Substitutions in a minibinder against a NUDIX domain-containing protein

The target is a NUDIX domain-containing protein from Bacteria candidate phyla.

Target sequence: MGKLPGIFNVAVEAVIVKNGKVLITQRSFERSHAPGEWEIITGRVDQGETFEEALKREVKEEVNLVVEPLQPFNTFHFFRGPEKAEHLGVSFLCEYVSGEIALNDKEQIAYKWTTPKAALSLIKDISIINSIHKLEEII

Starting binder sequence: MTYEEALELIEGANKEEAIELLKAGYKLRLGGEDEFKIVKSDPETLLQIAFYEIVSFYEMRGELDSPEGKKALELYELYKEKVKANQ

The predicted pose of the binder on its target:
Amino acid sequence: MGKLPGIFNVAVEAVIVKNGKVLITQRSFERSHAPGEWEIITGRVDQGETFEEALKREVKEEVNLVVEPLQPFNTFHFFRGPEKAEHLGVSFLCEYVSGEIALNDKEQIAYKWTTPKAALSLIKDISIINSIHKLEEII
Amino acid sequence: MTYEEALELIEGANKEEAIELLKAGYKLRLGGEDEFKIVKSDPETLLQIAFYEIVSFYEMRGELDSPEGKKALELYELYKEKVKANQ
Repeated sequence: MGKLPGIFNVAVEAVIVKNGKVLITQRSFERSHAPGEWEIITGRVDQGETFEEALKREVKEEVNLVVEPLQPFNTFHFFRGPEKAEHLGVSFLCEYVSGEIALNDKEQIAYKWTTPKAALSLIKDISIINSIHKLEEII
Repeated sequence: MTYEEALELIEGANKEEAIELLKAGYKLRLGGEDEFKIVKSDPETLLQIAFYEIVSFYEMRGELDSPEGKKALELYELYKEKVKANQ
């Protein structure tokens, strides 16, 4: 007798690189999860989207940039929200193409283009730290 | 910044001085030459960022139990209580 079927949300993490630096953003203190923490752009994949479509949409919505998703390089797993919805996620290396960063200050209050090593001095989330270590192996 | 100076900022020091001091401290904490931008720069956001980053500095070094780490955490907690009382 196998396990009962479950439902997973799917997430993507967009690791945007420009001139050897990665984009990190700081969560607004108004947010319920991880207020004030530095992170890499993450979002849910909507029904009907490919990974690439979700990455481009999330990056455009969150930071107003155009990017080219290049390759997946990491996977992660987490629970989120009061119902503890289960998520599986994929990290993608994304190349900056164009655009000026514009943030919704109810969601993010700061951003920084920084080296992967310097990002590790700001980021507390273990999953993101692991992604940055794996990123360092491919760039 | 001394503990007593930080207490005065929390209790209502000149707003412009507090902003400048915390922006300078925040900038030093996050590193000097990499491009960064704080999109929302109201004084309360700047203070919150500054205290959060100072505590995070000691936390990520495993130094929250140090005399400096304990003071940083105490100041952050006092700041959060003041913000809550003003809402």

All structures and binding outcomes described here come from computation, and none has been measured.

1. The predicted outcome of E53Q is a large loss of binding to the target. In the starting binder, E53 on helix 3 hydrogen-bonds to target Q26 and W38, while the mutant has no reliable bound position. Glutamine is about the same size, but it removes the charge and replaces an accepting oxygen with a donor group, which suggests that the carboxylate matters. The starting binder remains the working design.

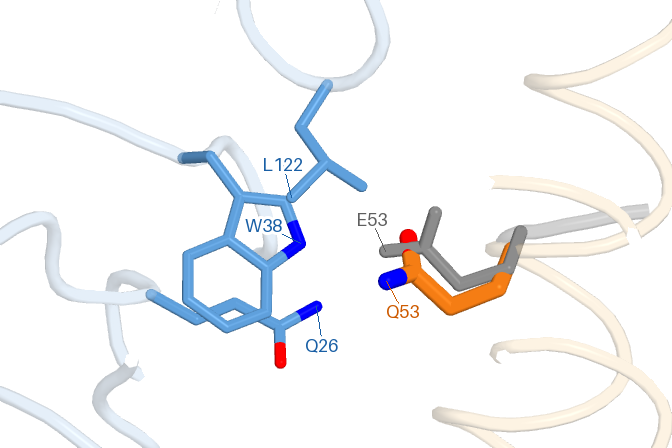
E53Q beside target Q26, W38 and L122, with the old side chain in gray, the new one in orange and target residues in blue. Throughout, dashed lines are the polar contacts of just the one model drawn; the discussion ignores those that don't recur across predictions.

2. With R29E+L30W+S56W, predicted binding drops sharply. Binder R29 and L30 on helix 2 originally rest against target L122, and binder S56 on helix 3 hydrogen-bonds to target K124. The mutant cannot be placed with confidence. The bulky tryptophans may crowd the interface, but their effect cannot be separated from the charge reversal.

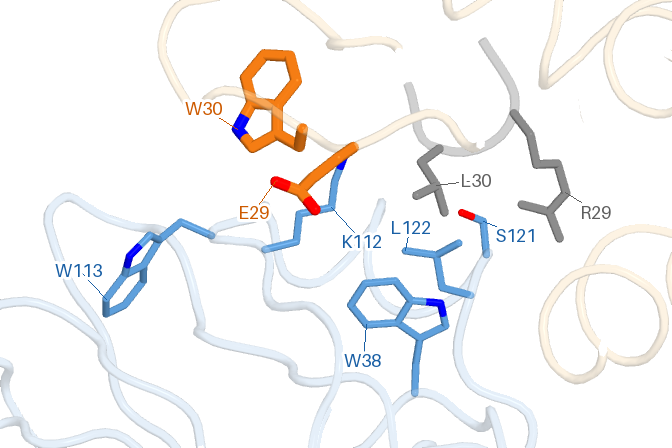
L30W and R29E, overlaid on the earlier pose, near target W38, K112, S121 and L122.

3. If Y26L goes ahead, the working design is expected to be outperformed as a binder. Binder Y26 on helix 2 only grazes target Q26, W38 and A110, and leucine makes no lasting target contact. The gains appear elsewhere: binder E35 forms a salt bridge with target K18 and meets target Y111, while binder F36 settles against target W38. Removing a large, poorly engaged ring may let these residues seat better. Y26L is carried forward into the working design.

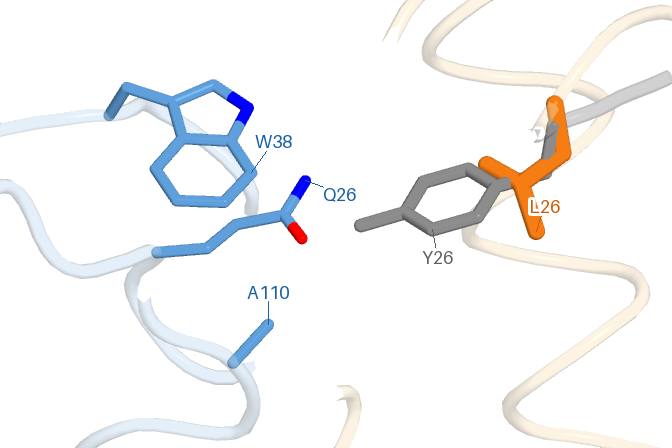
Y26L with target Q26, W38 and A110.

4. After F36V+Q48K+A85K, the modelled interface is plausibly about as stable as before. On binder strand 1, the smaller V36 keeps contact with target K112 but loses target W38. Binder K48 lies against target F29 as the glutamine does, and position 85 on helix 4 stays out of steady contact. Binder Y52 gains packing with target K124, but binder L30 and D34 lose polar links to target K112, and binder E35 loses its bridge to target K18. These contacts do not readily explain the level outcome, and the working design is unchanged.

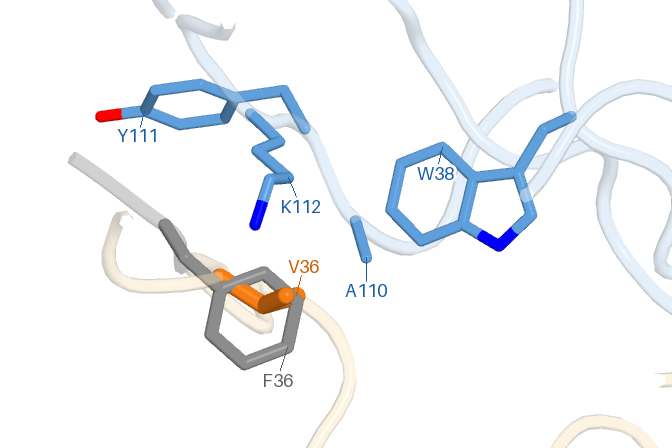
F36V among target W38, A110, Y111 and K112.

5. The computed outcome of I19E+V39S+M60E is a loss of binding. In a binder loop, S39 keeps valine's backbone pairing with target I109 and adds a hydrogen bond there, but loses target Y111. On helix 3, E60 retains target K124 while giving up methionine's contacts with target S121 and L122. Binder position 19 has no steady contact either way. Elsewhere, binder F36 gains target L122, but binder L30 and D34 lose polar links. Reduced nonpolar packing may contribute, although no substitution is isolated.

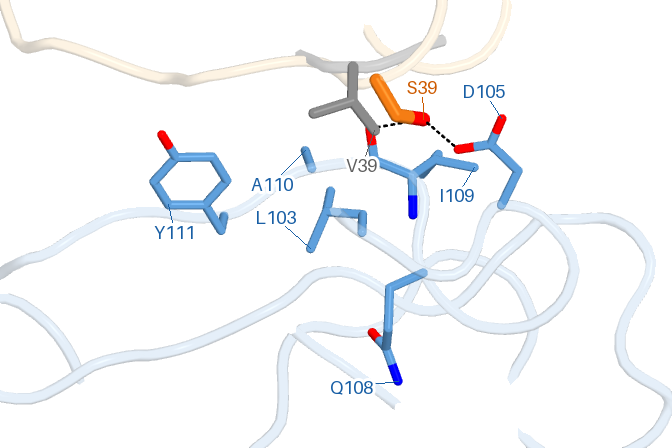
V39S near target L103, D105, I109 and Y111.

6. Given L30F+E53Y+Y76F, predicted binding falls steeply, and no dependable complex emerges. In the working design, L30 touches target W38 and L122 and makes a backbone hydrogen bond to target K112, while Y76 on helix 4 only brushes target F29. Tyrosine at binder position 53 removes the carboxylate, which mutant 1 suggests could be enough to explain the loss.

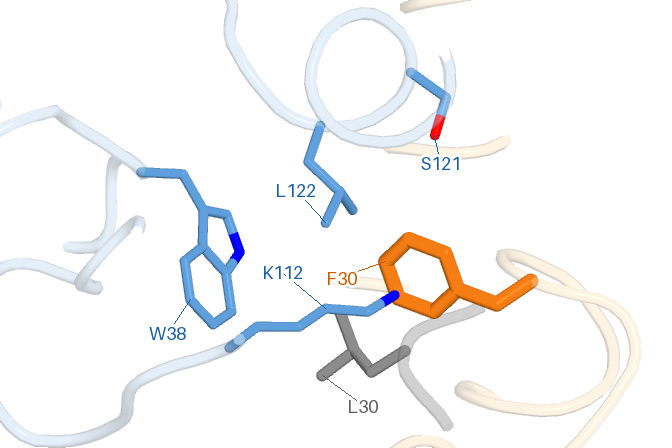
L30F, overlaid on the earlier pose, with target W38, K112, S121 and L122.

7. If D34N+E35L+I49V is introduced, the working design is predicted to remain by far the better binder. Its loop residue D34 forms salt bridges with target K21 and K112 and a hydrogen bond to target T114, and its E35 pairs with target K18. Its I49, on helix 3, sits against target F29 and I109. The mutant's placement is uncertain. Neutralizing a loop that faces lysines is a likely cost, though the shorter valine may also matter.

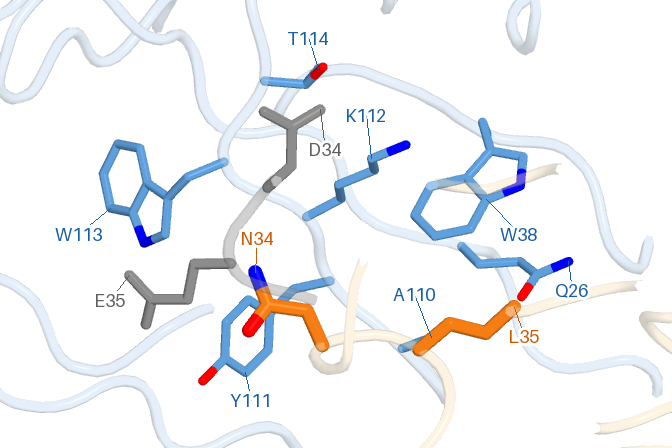
D34N and E35L, overlaid on the earlier pose, along target Y111, K112, W113 and T114.

8. After L30F+K37E+Q48I, the modelled interface is plausibly less stable. Binder F30 touches target K112 and L122, but lacks leucine's contact with target W38 and the backbone hydrogen bond to K112. Binder E37 keeps the strand pairing with target Y111 and adds a hydrogen bond to it, and binder I48 still meets target F29. Binder R29 gains a backbone bond to target S121, while binder E35 and V39 lose their packing against Y111. The larger ring may shift the binder, but it is not tested alone.

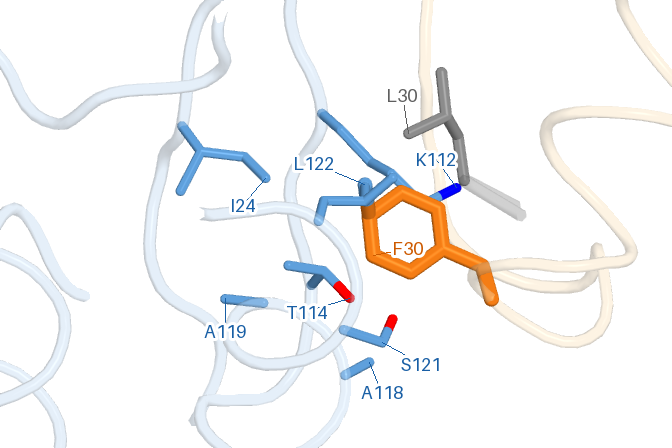
L30F, with the old binder overlaid on the new pose, near target K112, T114, S121 and L122.

9. The predicted outcome of E35L alone is a large loss of binding. Besides bridging to target K18, binder E35 lies against target Y111 and W113 and pairs with the W113 backbone. Leucine could in principle keep the backbone bond and some packing, yet the model finds no convincing pose. The charged side chain therefore seems important, and its removal could account for mutant 7.

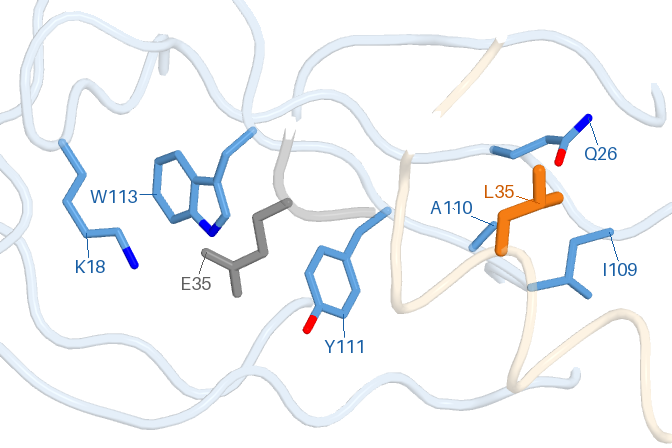
E35L, overlaid on the earlier pose, beside target K18, Y111 and W113.

10. With E33Q+D34E+E53D, computed binding drops heavily, leaving no trustworthy arrangement. Binder loop residue E33 only skims target K21, whereas binder D34 and E53 make defined polar contacts. Both of those positions keep their charge, but one side chain grows and the other shrinks. Reach may matter as well as charge, though the individual effects are unresolved.

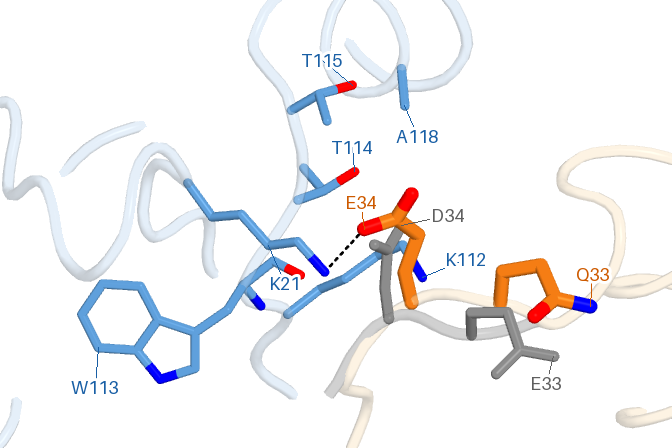
D34E and E33Q near target K21, K112, W113 and T114.

11. If E53A is made, the working design is expected to stay much the better binder. Alanine has no side-chain group that can hydrogen-bond to target Q26 or W38, and the mutant does not dock reliably. Because alanine is small and suits helices, lost interactions are a likelier cause than crowding.

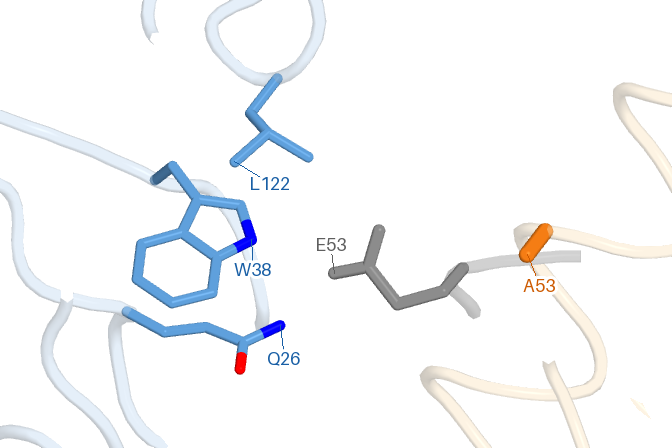
E53A, overlaid on the earlier pose, with target Q26, W38 and L122.

12. After R29K+E33Q+T45E, the modelled interface is plausibly far less stable. In the working design, R29 hydrogen-bonds to the backbone of target S121 and leans on target L122, while E33 and helix 3 residue T45 lightly touch target K21 and I109, respectively. Lysine may not reproduce arginine's contacts, or a new charge beside nonpolar I109 may be costly. Without a credible mutant pose, both ideas remain conjecture.

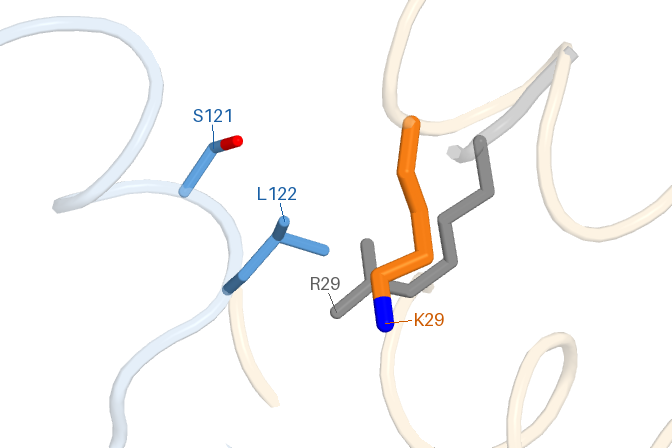
R29K, overlaid on the earlier pose, beside target S121 and L122.

13. The computed outcome of E53F is a severe loss of binding, with no well-defined complex. An aromatic ring might seem a good neighbor for target W38, but it cannot replace glutamate's hydrogen bonds to that residue and target Q26. Hydrophobic bulk appears to be a poor substitute here.

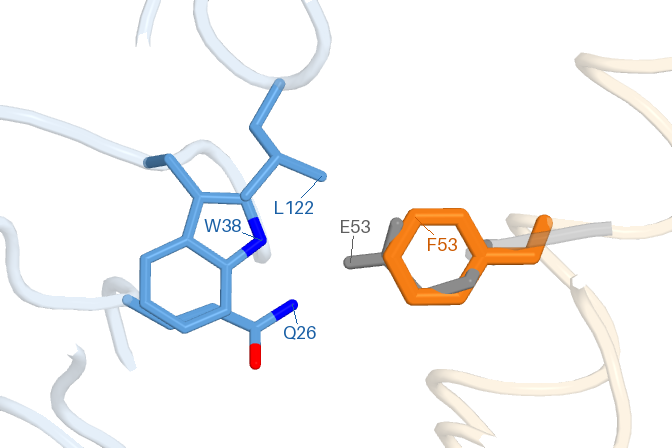
E53F, overlaid on the earlier pose, near target Q26, W38 and L122.

14. Given I49L, predicted binding drops sharply. Binder I49 nestles against target F29 and I109, whereas the leucine mutant has no secure placement. The side chains are equal in size and similarly nonpolar but branch at different atoms, so this site is probably sensitive to shape.

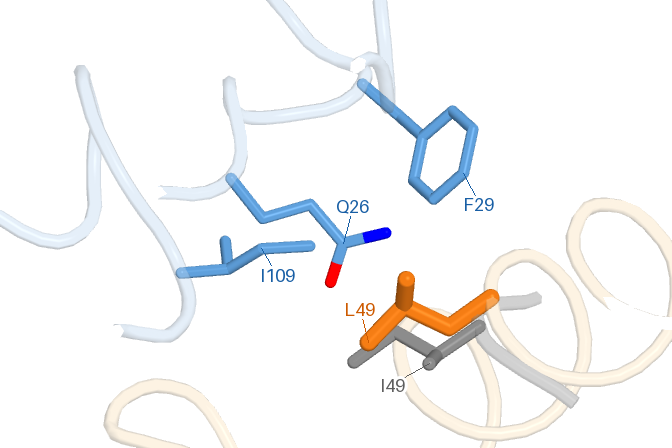
I49L with target Q26, F29 and I109.

15. If G31I+I38E+E53N goes ahead, the working design is predicted to be the better binder by a wide margin. Binder G31 on helix 2 scarcely meets target K112, and binder I38 on strand 1 grazes target I109 and A110. The mutant's pose is unresolved. Added bulk and charge at those sites could hurt, but losing binder E53 may again be sufficient.

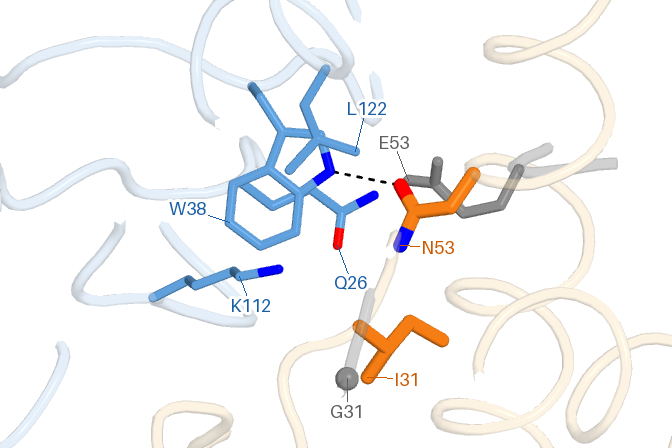
E53N and G31I near target Q26, W38, K112 and L122.

16. After Y52T, the predicted interface is much less stable. Binder Y52 on helix 3 spreads across target F29, G36 and E37 and hydrogen-bonds to target K124. With threonine, the model cannot settle on a complex, probably because so short a side chain cannot cover the same surface.

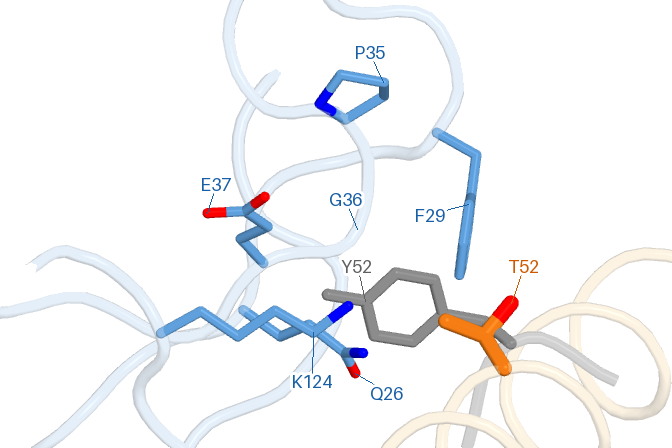
Y52T among target F29, G36, E37 and K124.

17. The predicted outcome of L22I+I49M+G69A is a large gain in binding. Binder M49 keeps contact with target I109 but leaves target F29, and binder T45 now rests against I109 too. Binder positions 22 (helix 2) and 69 (helix 4) make no steady target contact before or after. Binder R29 and Y52 lose their hydrogen bonds to target S121 and K124, respectively, and binder M60 no longer packs against K124, so contacts alone do not explain the gain. Flexible, unbranched methionine may fit where leucine does not, and the other substitutions may steady the binder's fold, but none can be credited alone. All three are carried forward.

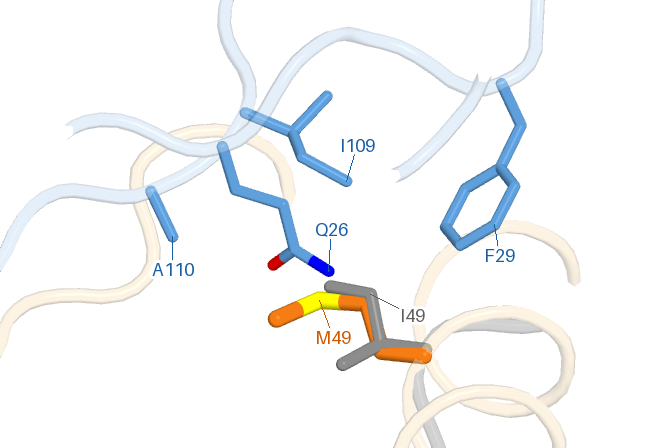
I49M with target Q26, F29, I109 and A110.

The best design overall is mutant 17, which carries L22I+Y26L+I49M+G69A and is predicted to bind far better than the start.

Final binder sequence: MTYEEALELIEGANKEEAIELIKAGLKLRLGGEDEFKIVKSDPETLLQMAFYEIVSFYEMRGELDSPEAKKALELYELYKEKVKANQ

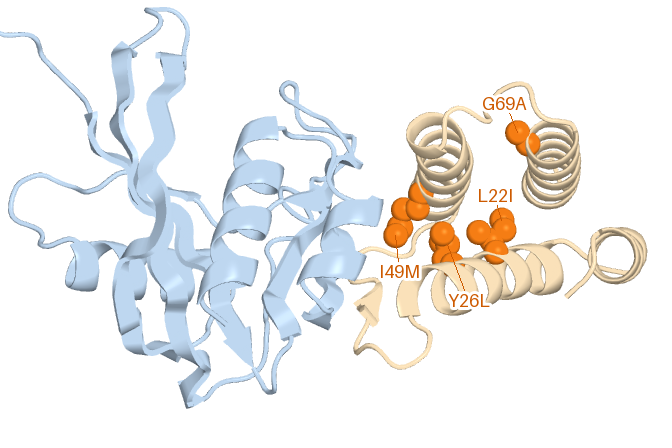
The whole final complex, with the target in pale blue, the binder in pale orange and side chains that differ from the start as orange spheres.

For this target, the predictions favor a binder whose residues 35 to 40 pair backbone to backbone with target W113, Y111 and I109. Acidic binder residues D34 and E35 face target K21, K112 and K18, and nonpolar binder V39 covers target L103, I109 and Y111. Binder L30 and M60 supply nonpolar contact with target L122, while binder K40 and E59 form salt bridges with target E30 and K124.

On binder helix 3, the predictions favor tyrosine at 52, over target F29, G36 and E37, and a suitably shaped nonpolar residue at 49, against target I109: isoleucine, or methionine alongside I22 and A69. They also favor glutamate at 53, where every replacement tried fares badly, although its hydrogen bonds are not among the final model's main contacts. On helix 2, leucine is preferred to tyrosine at 26.

In the binder, the predictions argue most directly against replacing E53 and against E35L, I49L and Y52T. Aromatic residues at 30, changes to D34 and polar residues at 39 or 60 also warrant caution, though that evidence comes only from combined substitutions.